# Mutating a minibinder against a DUF5655 protein

The target was a DUF5655 domain-containing protein from Actinomycetes, or possibly one domain of it.

Target sequence: MSEMDTAPGIAARCRADGGLTEATLGELRDELGYRKLGRWVLAEIAETLKATGLGFFPSHRLNAELNTEPRQWQTVWIYARDGGSRARVIDAVLQPDDCDVRAELDVIGTKNLAALTPQQRLDRIKEIVDA

Starting binder sequence: NEEEEEEDEDDDDGDRELRRALRQVEELIERAKAAGPEAADILADLRILYPSIREQLAARRAARA

This is the structural model for those sequences.
């Protein structure tokens, strides 16, 4: 079965936008086939995003205990959790207990990104791939 | 004079981690600005993350009664 035929369109949109896109709760609700943003619909949206390899923030907007009056124009940011550097930076910021934040800061440069020439950045990427 | 915001020392661990994340993002933003155009994508992502984390912290604090 093709995942693309049954997956939410937000995954395709996120990939087309380079791994980070913004979506309204109304769009996400409509993609799942619901007509209103009930408290269980928020949880269903969050679980569907996770099941398709996507993360989102801020987390409270899909948490019915914190977003008790959801509105269709509210948005969440959705990112592809594909193991790339963008995803790892976002995850390190959002989930510091689950990630080595110091290692992700080294990717950005704890001193200064300008201190790494383009060649030095390529060398570091090669070291990660070859490890 | 490090604890300038001591209005609620009973914050749970989630609040503390979010405030730590905010300080880390502030530092990363300044470093990305100094790094110039090669860090532009990272800077854009960080500028999206920062207000989102602030909102998350505010929502958690508002929910505690």
């Amino acid at each position: 079965m093709s995942e693309m035929d049954t997956a939410p369109g937000i995954a395709a949109r996120c990939r087309a936008d380079g791994g980070l896109t913004e979506a309204t709760l109304g769009e996400l609700r409509d993609e799942l086939g619901y007509r209103k943003l009930g408290r269980w619909v928020l949880a269903e949206i969050a679980e569907t995003l996770k099941a398709t390899g996507l993360g989102f923030f801020p987390s409270h907007r899909l948490n019915a205990e914190l977003n008790t009056e959801p509105r269709q124009w509210q948005t969440v940011w959705i990112y592809a959790r594909d193991g790339g550097s963008r995803a790892r930076v976002i995850d390190a910021v959002l989930q510091p207990d689950d990630c080595d934040v110091r290692a992700e800061l080294d990717v950005i440069g704890t001193k200064n990104l300008a201190a790494l020439t383009p060649q030095q950045r390529l060398d570091r990427i090669k070291e990660i791939v070859d490890a | 004079n490090e604890e300038e915001e001591e209005e609620d020392e009973d914050d749970d661990d989630g609040d503390r981690e979010l405030r730590r994340a905010l300080r880390q993002v502030e530092e990363l933003i300044e470093r990305a600005k100094a790094a110039g155009p090669e860090a532009a994508d990272i800077l854009a992502d960080l500028r999206i993350l920062y207000p989102s984390i602030r909102e998350q912290l505010a929502a958690r604090r508002a929910a505690r009664a």

Every structure and binding effect described here was computed, not measured.

## Trial 1: A to R at position 63

Mutating A to R at binder position 63 gave a variant predicted to associate less readily than the baseline, the best design so far. A63, in helix 2, had only grazed target L66, and the variant could not be placed reliably. So slight a contact did not explain the loss.

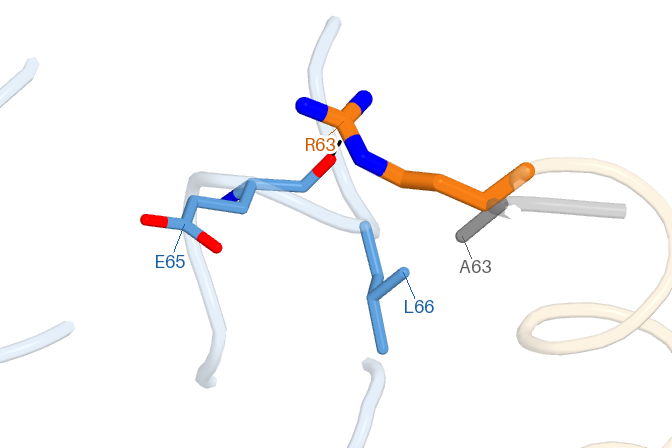
A to R at position 63 near target E65 and L66, with the old side chain gray, the new one orange and target residues blue, as in all close-ups. In every panel, a dashed line is a polar contact in that particular model; the text counts only contacts that most of the models share.

## Trial 2: I to W at position 48

With I to W at position 48, predicted binding was far down against the baseline. I48 had rested on target F57 and W77, whereas the variant had no dependable binding mode. Tryptophan was probably too bulky for this aromatic patch.

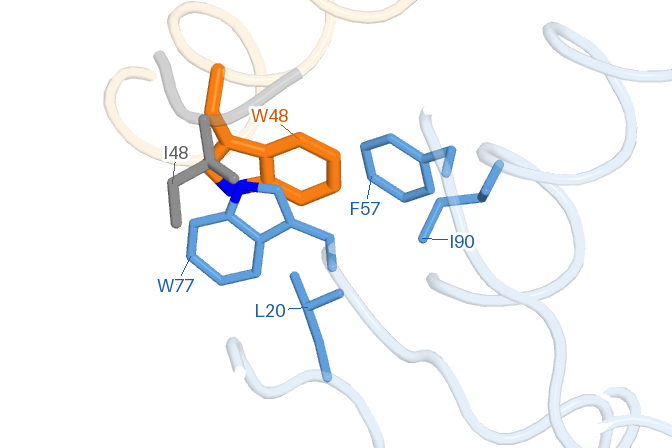
I to W at position 48, with target L20, F57, W77 and I90.

## Trial 3: E to M at position 17, L to F at position 28

The variant with E to M at position 17 and L to F at position 28 was predicted to bind better and became the baseline. Both sites lay in helix 1. M17 lay against target D97, removing the like-charge pairing of E17. L28 had contacted target L105, while F28 spread across V89, A92, V93, V101, E104, L105 and I108.

The binder also shifted, bringing its E27 and R31 onto target L105 and its A35 onto N112. Less repulsion and fuller hydrophobic packing could each have helped.

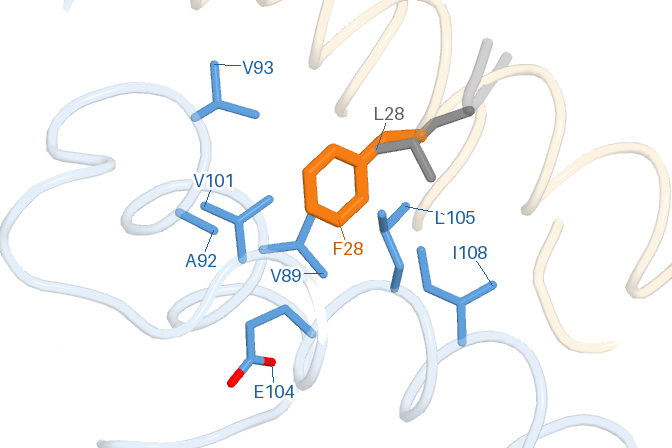
L to F at position 28, with target V89, A92, V93, V101, E104, L105 and I108.

## Trial 4: D to P at position 41, E to D at position 55

The binder was changed by D to P at position 41 and E to D at position 55, and modelled binding was impaired. P41 gave up a marginal contact with target R86. E55 had hydrogen-bonded to target H60 and formed a salt bridge with R61, but the shorter D55 hardly reached either. Proline might also have disturbed helix 2, so the cause remained open.

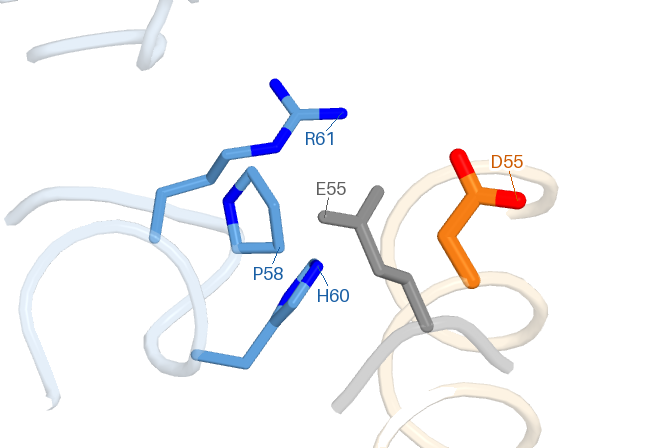
E to D at position 55, with target P58, H60 and R61.

## Trial 5: E to V at position 27, E to W at position 38

Predicted affinity was roughly maintained after E to V at position 27 and E to W at position 38. V27 met target L105 as E27 had. In the loop, E38 had brushed target K111 and A115, while W38 lay against K111 and N112 and hydrogen-bonded to the K111 backbone. Binder R31 gained target G109, and binder A35 lost N112. With no net benefit, the baseline stayed.

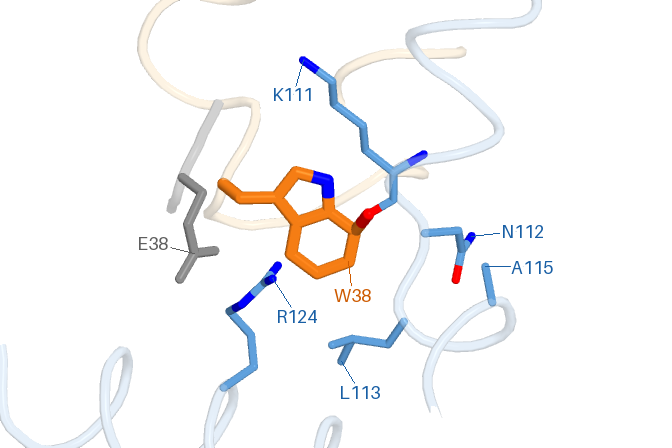
E to W at position 38, with target K111, N112, A115 and R124.

## Trial 6: Q to D at position 56

Q to D at position 56 gave a variant predicted to associate more readily, and it was carried forward. Q56 had touched target P58 and hydrogen-bonded to S59, including its backbone. D56 kept these contacts, added a bond to the H60 backbone and fitted against S59 and H60. A short carboxylate probably suited the backbone NH groups at the start of this target helix. Binder A21 also gained contact with target V93.

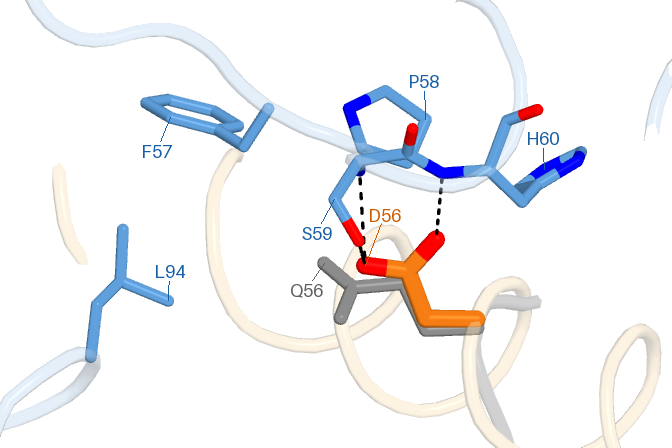
Q to D at position 56, with target P58, S59 and H60.

## Trial 7: E to D at position 38, I to R at position 42

With E to D at position 38 and I to R at position 42, computed binding fell sharply, and no reliable complex emerged. In the current baseline, E38 had contacted target N112, A115 and L116 and paired with R124, while I42 sat on V89. Since position 38 had accepted tryptophan, a charge against hydrophobic V89 was the likelier problem, though it was not tested alone.

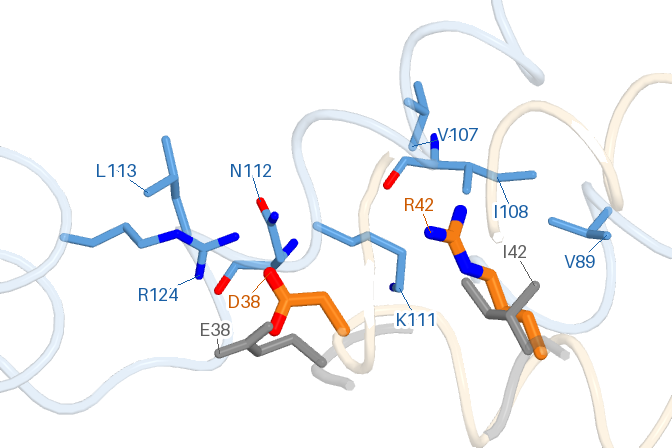
E to D at position 38 and I to R at position 42, overlaid on the baseline pose, with target V89, I108, N112 and R124.

## Trial 8: M to R at position 17, E to Q at position 55

The variant with M to R at position 17 and E to Q at position 55 showed no clear predicted gain or loss and was set aside. M17 had lain on target P96, whereas R17 only skimmed D97. Q55 replaced the salt bridge to target R61 with a hydrogen bond and lost the bond to H60. Binder D56 traded its packing against H60 for another hydrogen bond. The salt bridge therefore seemed dispensable.

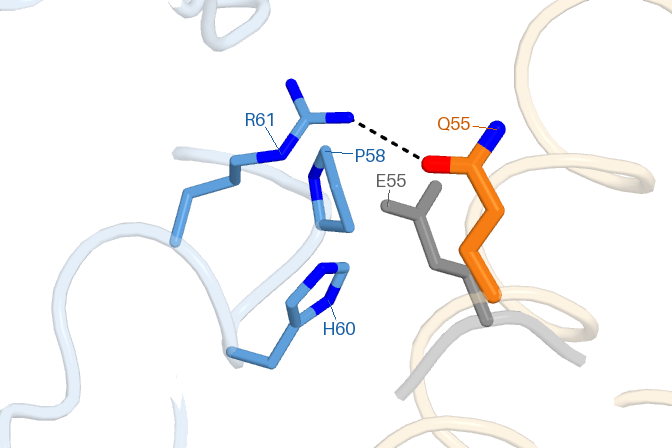
E to Q at position 55, with target P58, H60 and R61.

## Trial 9: F to W at position 28, D to W at position 56

The binder received F to W at position 28 and D to W at position 56, and predicted binding was severely impaired. The variant had no trustworthy placement. F28 had nestled among target side chains including V89, V93 and L105, and D56 had bonded to the S59 and H60 backbone. Tryptophan could have crowded the first site, broken the bonds at the second, or both.

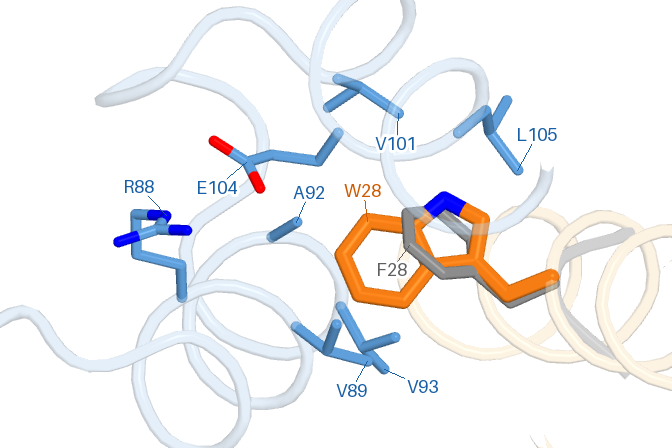
F to W at position 28, overlaid on the baseline pose, with target V89, A92, V93, V101 and L105.

## Trial 10: I to V at position 42, L to I at position 46

Expected affinity decreased after I to V at position 42 and L to I at position 46. Both original residues had contacted target V89. I46 still did, but V42 met I108 instead. Even conservative changes may have loosened the fit around V89, though their effects could not be separated.

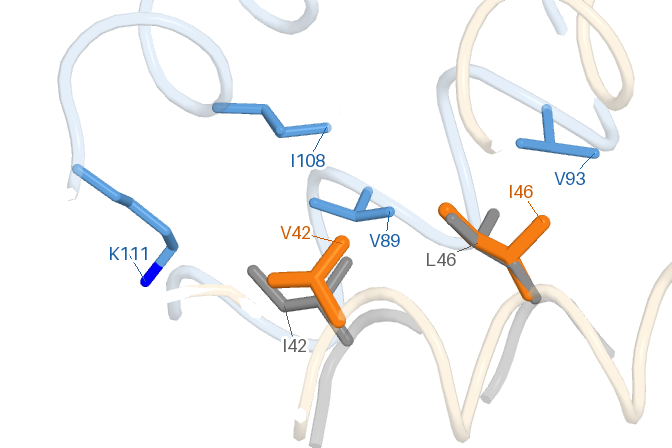
I to V at position 42 and L to I at position 46, with target V89, V93 and I108.

## Trial 11: R to K at position 31

R to K at position 31 gave a variant predicted to associate about as readily as the baseline, which was retained. K31 kept the packing against target L105 and I108 and added G109, but lost arginine's bond to the L105 backbone and its salt bridge with D106. Packing by the long aliphatic stem perhaps mattered more than these polar contacts.

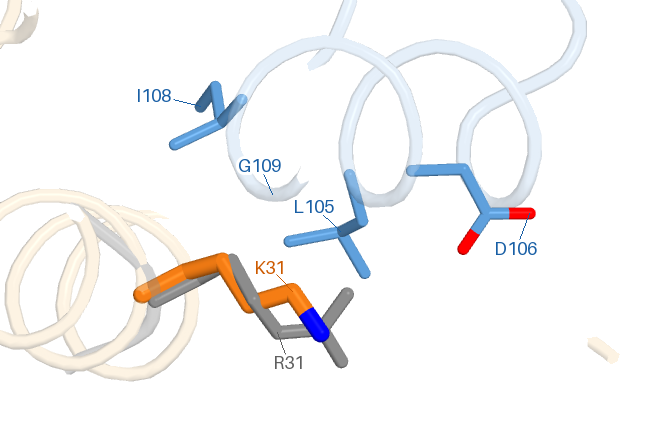
R to K at position 31, with target L105, D106, I108 and G109.

## Trial 12: L to Q at position 49, E to M at position 55

With L to Q at position 49 and E to M at position 55, modelled binding dropped steeply, leaving no credible pose. L49 had sat among target F57, I90, V93 and L94, and E55 had bonded to H60 and R61. As glutamine had been tolerated at position 55, the stronger suspect was a polar amide in the hydrophobic site of L49.

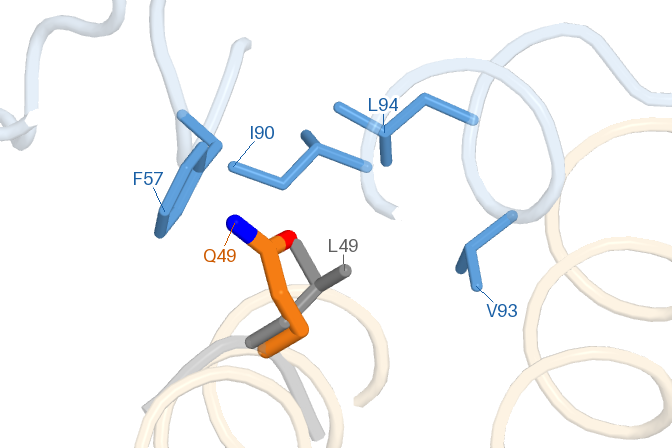
L to Q at position 49, overlaid on the baseline pose, with target F57, I90, V93 and L94.

## Trial 13: D to F at position 45

The variant with D to F at position 45 was predicted to bind worse and was dropped. D45 had formed a salt bridge with target R86, while F45 lay against target L20. The new hydrophobic contact apparently did not repay the lost charge pair.

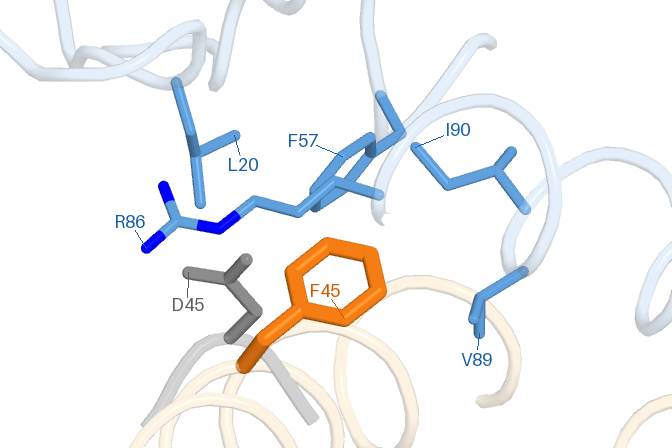
D to F at position 45, with target L20, F57 and R86.

## Trial 14: V to A at position 25

The binder was changed by V to A at position 25, and predicted binding was enhanced, setting a new baseline. Both residues touched target V93, so the contacts offered no explanation. Alanine may have allowed a closer approach or steadied helix 1.

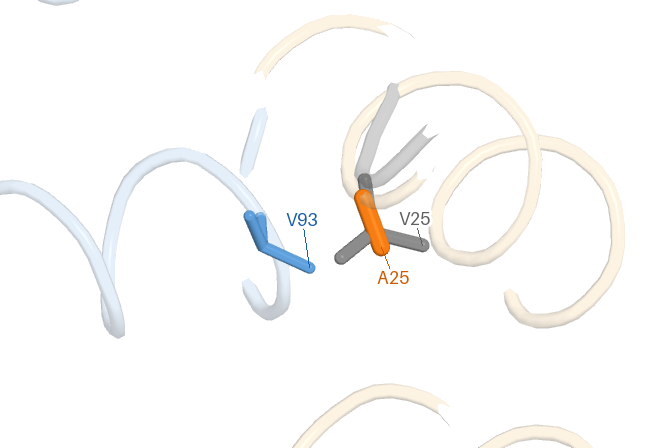
V to A at position 25, with target V93.

## Trial 15: A to Q at position 21

Computed affinity increased after A to Q at position 21, and the mutation was kept. A21 had contacted target V93. The longer Q21 also reached L94 and hydrogen-bonded to its backbone, which plausibly accounted for the gain. This came despite binder E38 losing its salt bridge with target R124.

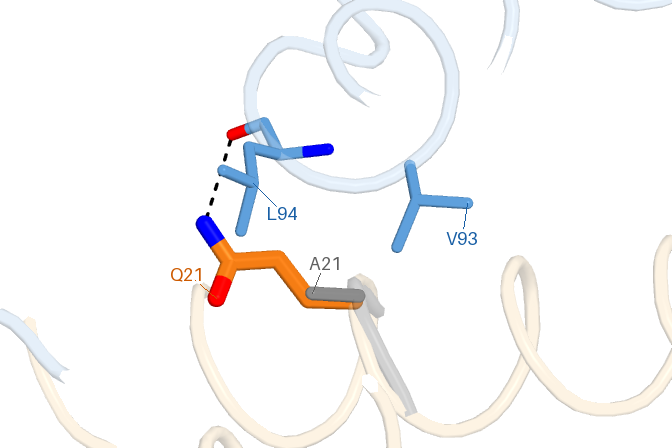
A to Q at position 21, with target V93 and L94.

## Trial 16: E to M at position 38

E to M at position 38 gave a variant predicted to associate about as readily as the baseline, and it was not adopted. E38 had been lying against target K111 and A115, and M38 kept only K111. This loop position seemed to contribute little.

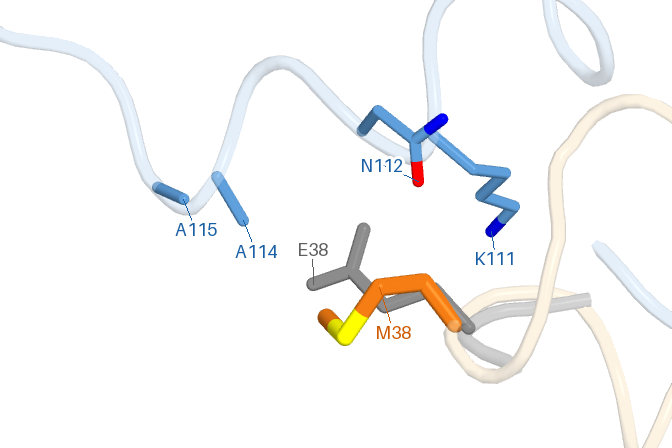
E to M at position 38, with target K111, N112 and A115.

## Trial 17: E to M at position 55, D to S at position 56

With E to M at position 55 and D to S at position 56, predicted binding was essentially flat, and the baseline stood. M55 lost the bonds to target H60 and R61, and binder D45 lost packing against R86. S56 no longer rested on target P58 and S59 but preserved the backbone bonds to S59 and H60. A small hydrogen-bonding residue thus appeared sufficient there. The tolerance of M55 also pointed to Q49 as the problem in trial 12.

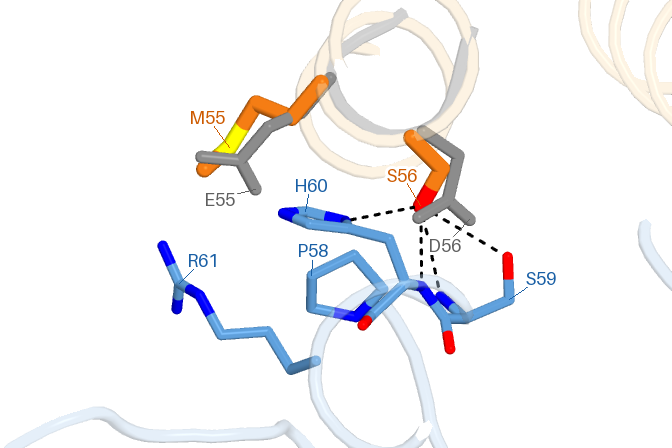
D to S at position 56 and E to M at position 55, with target P58, S59, H60 and R61.

## Trial 18: S to G at position 52

The variant with S to G at position 52 brought no clear predicted gain or loss and was not kept. S52 had contacted target F57 and P58, while G52 merely grazed P58. The serine side chain apparently added little.

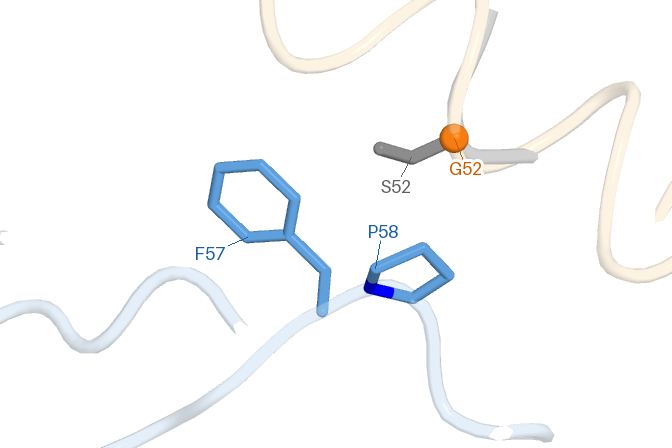
S to G at position 52, with target F57 and P58.

## Trial 19: Q to V at position 24, E to R at position 26

The binder took Q to V at position 24 and E to R at position 26, and modelled binding was enhanced, so both were kept. Q24 had only skirted target V93, P96 and V101, whereas V24 settled onto V93 and V101. Position 26 had no stable target contact before or after. Binder F28 lost V101, and binder D45 lost packing against R86. Valine's hydrophobic fit was the more direct explanation, although R26 could have acted through charge or helix stability.

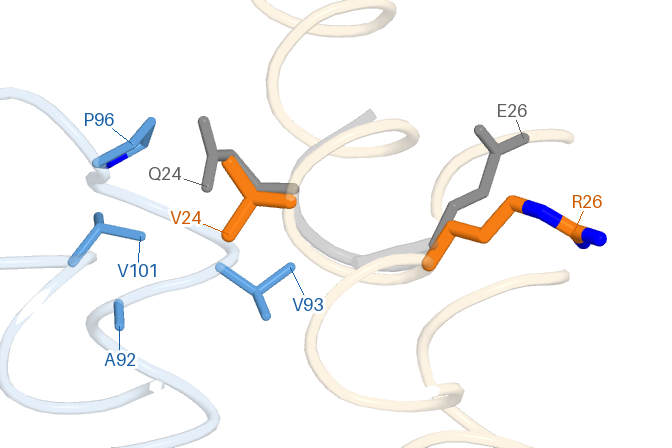
Q to V at position 24 and E to R at position 26, with target V93, P96 and V101.

## The final design and what the predictions favored

The best design came from trial 19 and carried M17, Q21, V24, A25, R26, F28 and D56. It was predicted to bind far better than the start, with a confidently modelled interface.

Final binder sequence: NEEEEEEDEDDDDGDRMLRRQLRVAREFIERAKAAGPEAADILADLRILYPSIREDLAARRAARA

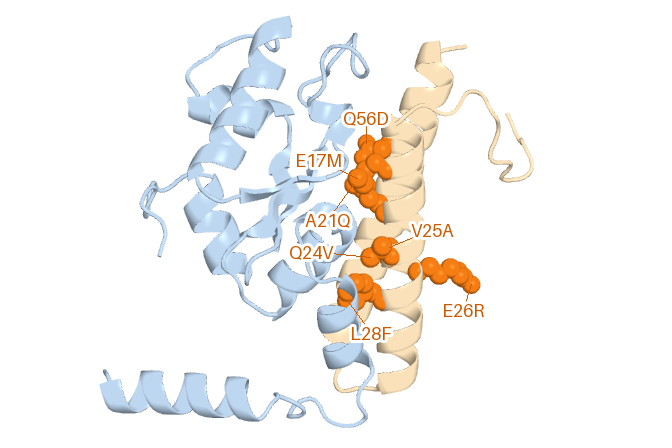
The final complex, with the target pale blue, the binder pale orange and side chains that differ from the start as orange spheres.

The predictions favored closely fitted hydrophobic side chains over the target surface formed by F57, W77, V89, I90, V93, L94, V101 and L105. Binder helix 1 supplied phenylalanine at position 28, valine at 24 and a small alanine at 25. Helix 2 supplied I42, L46, I48 and L49, where every variant tried fared worse.

Around this core, they favored binder Q21 bonding to the target L94 backbone, D45 paired with target R86, and a short residue at 56, aspartate or serine, bonding to the S59 and H60 backbone. Binder positions 17, 27, 31, 38, 52 and 55 each tolerated some change.

The predictions argued against tryptophan at binder position 48 and arginine at 63. From paired mutations, and so less certainly, they also argued against tryptophan at 28 or 56, polar or charged residues at 42 or 49, and an acid at 17 beside target D97.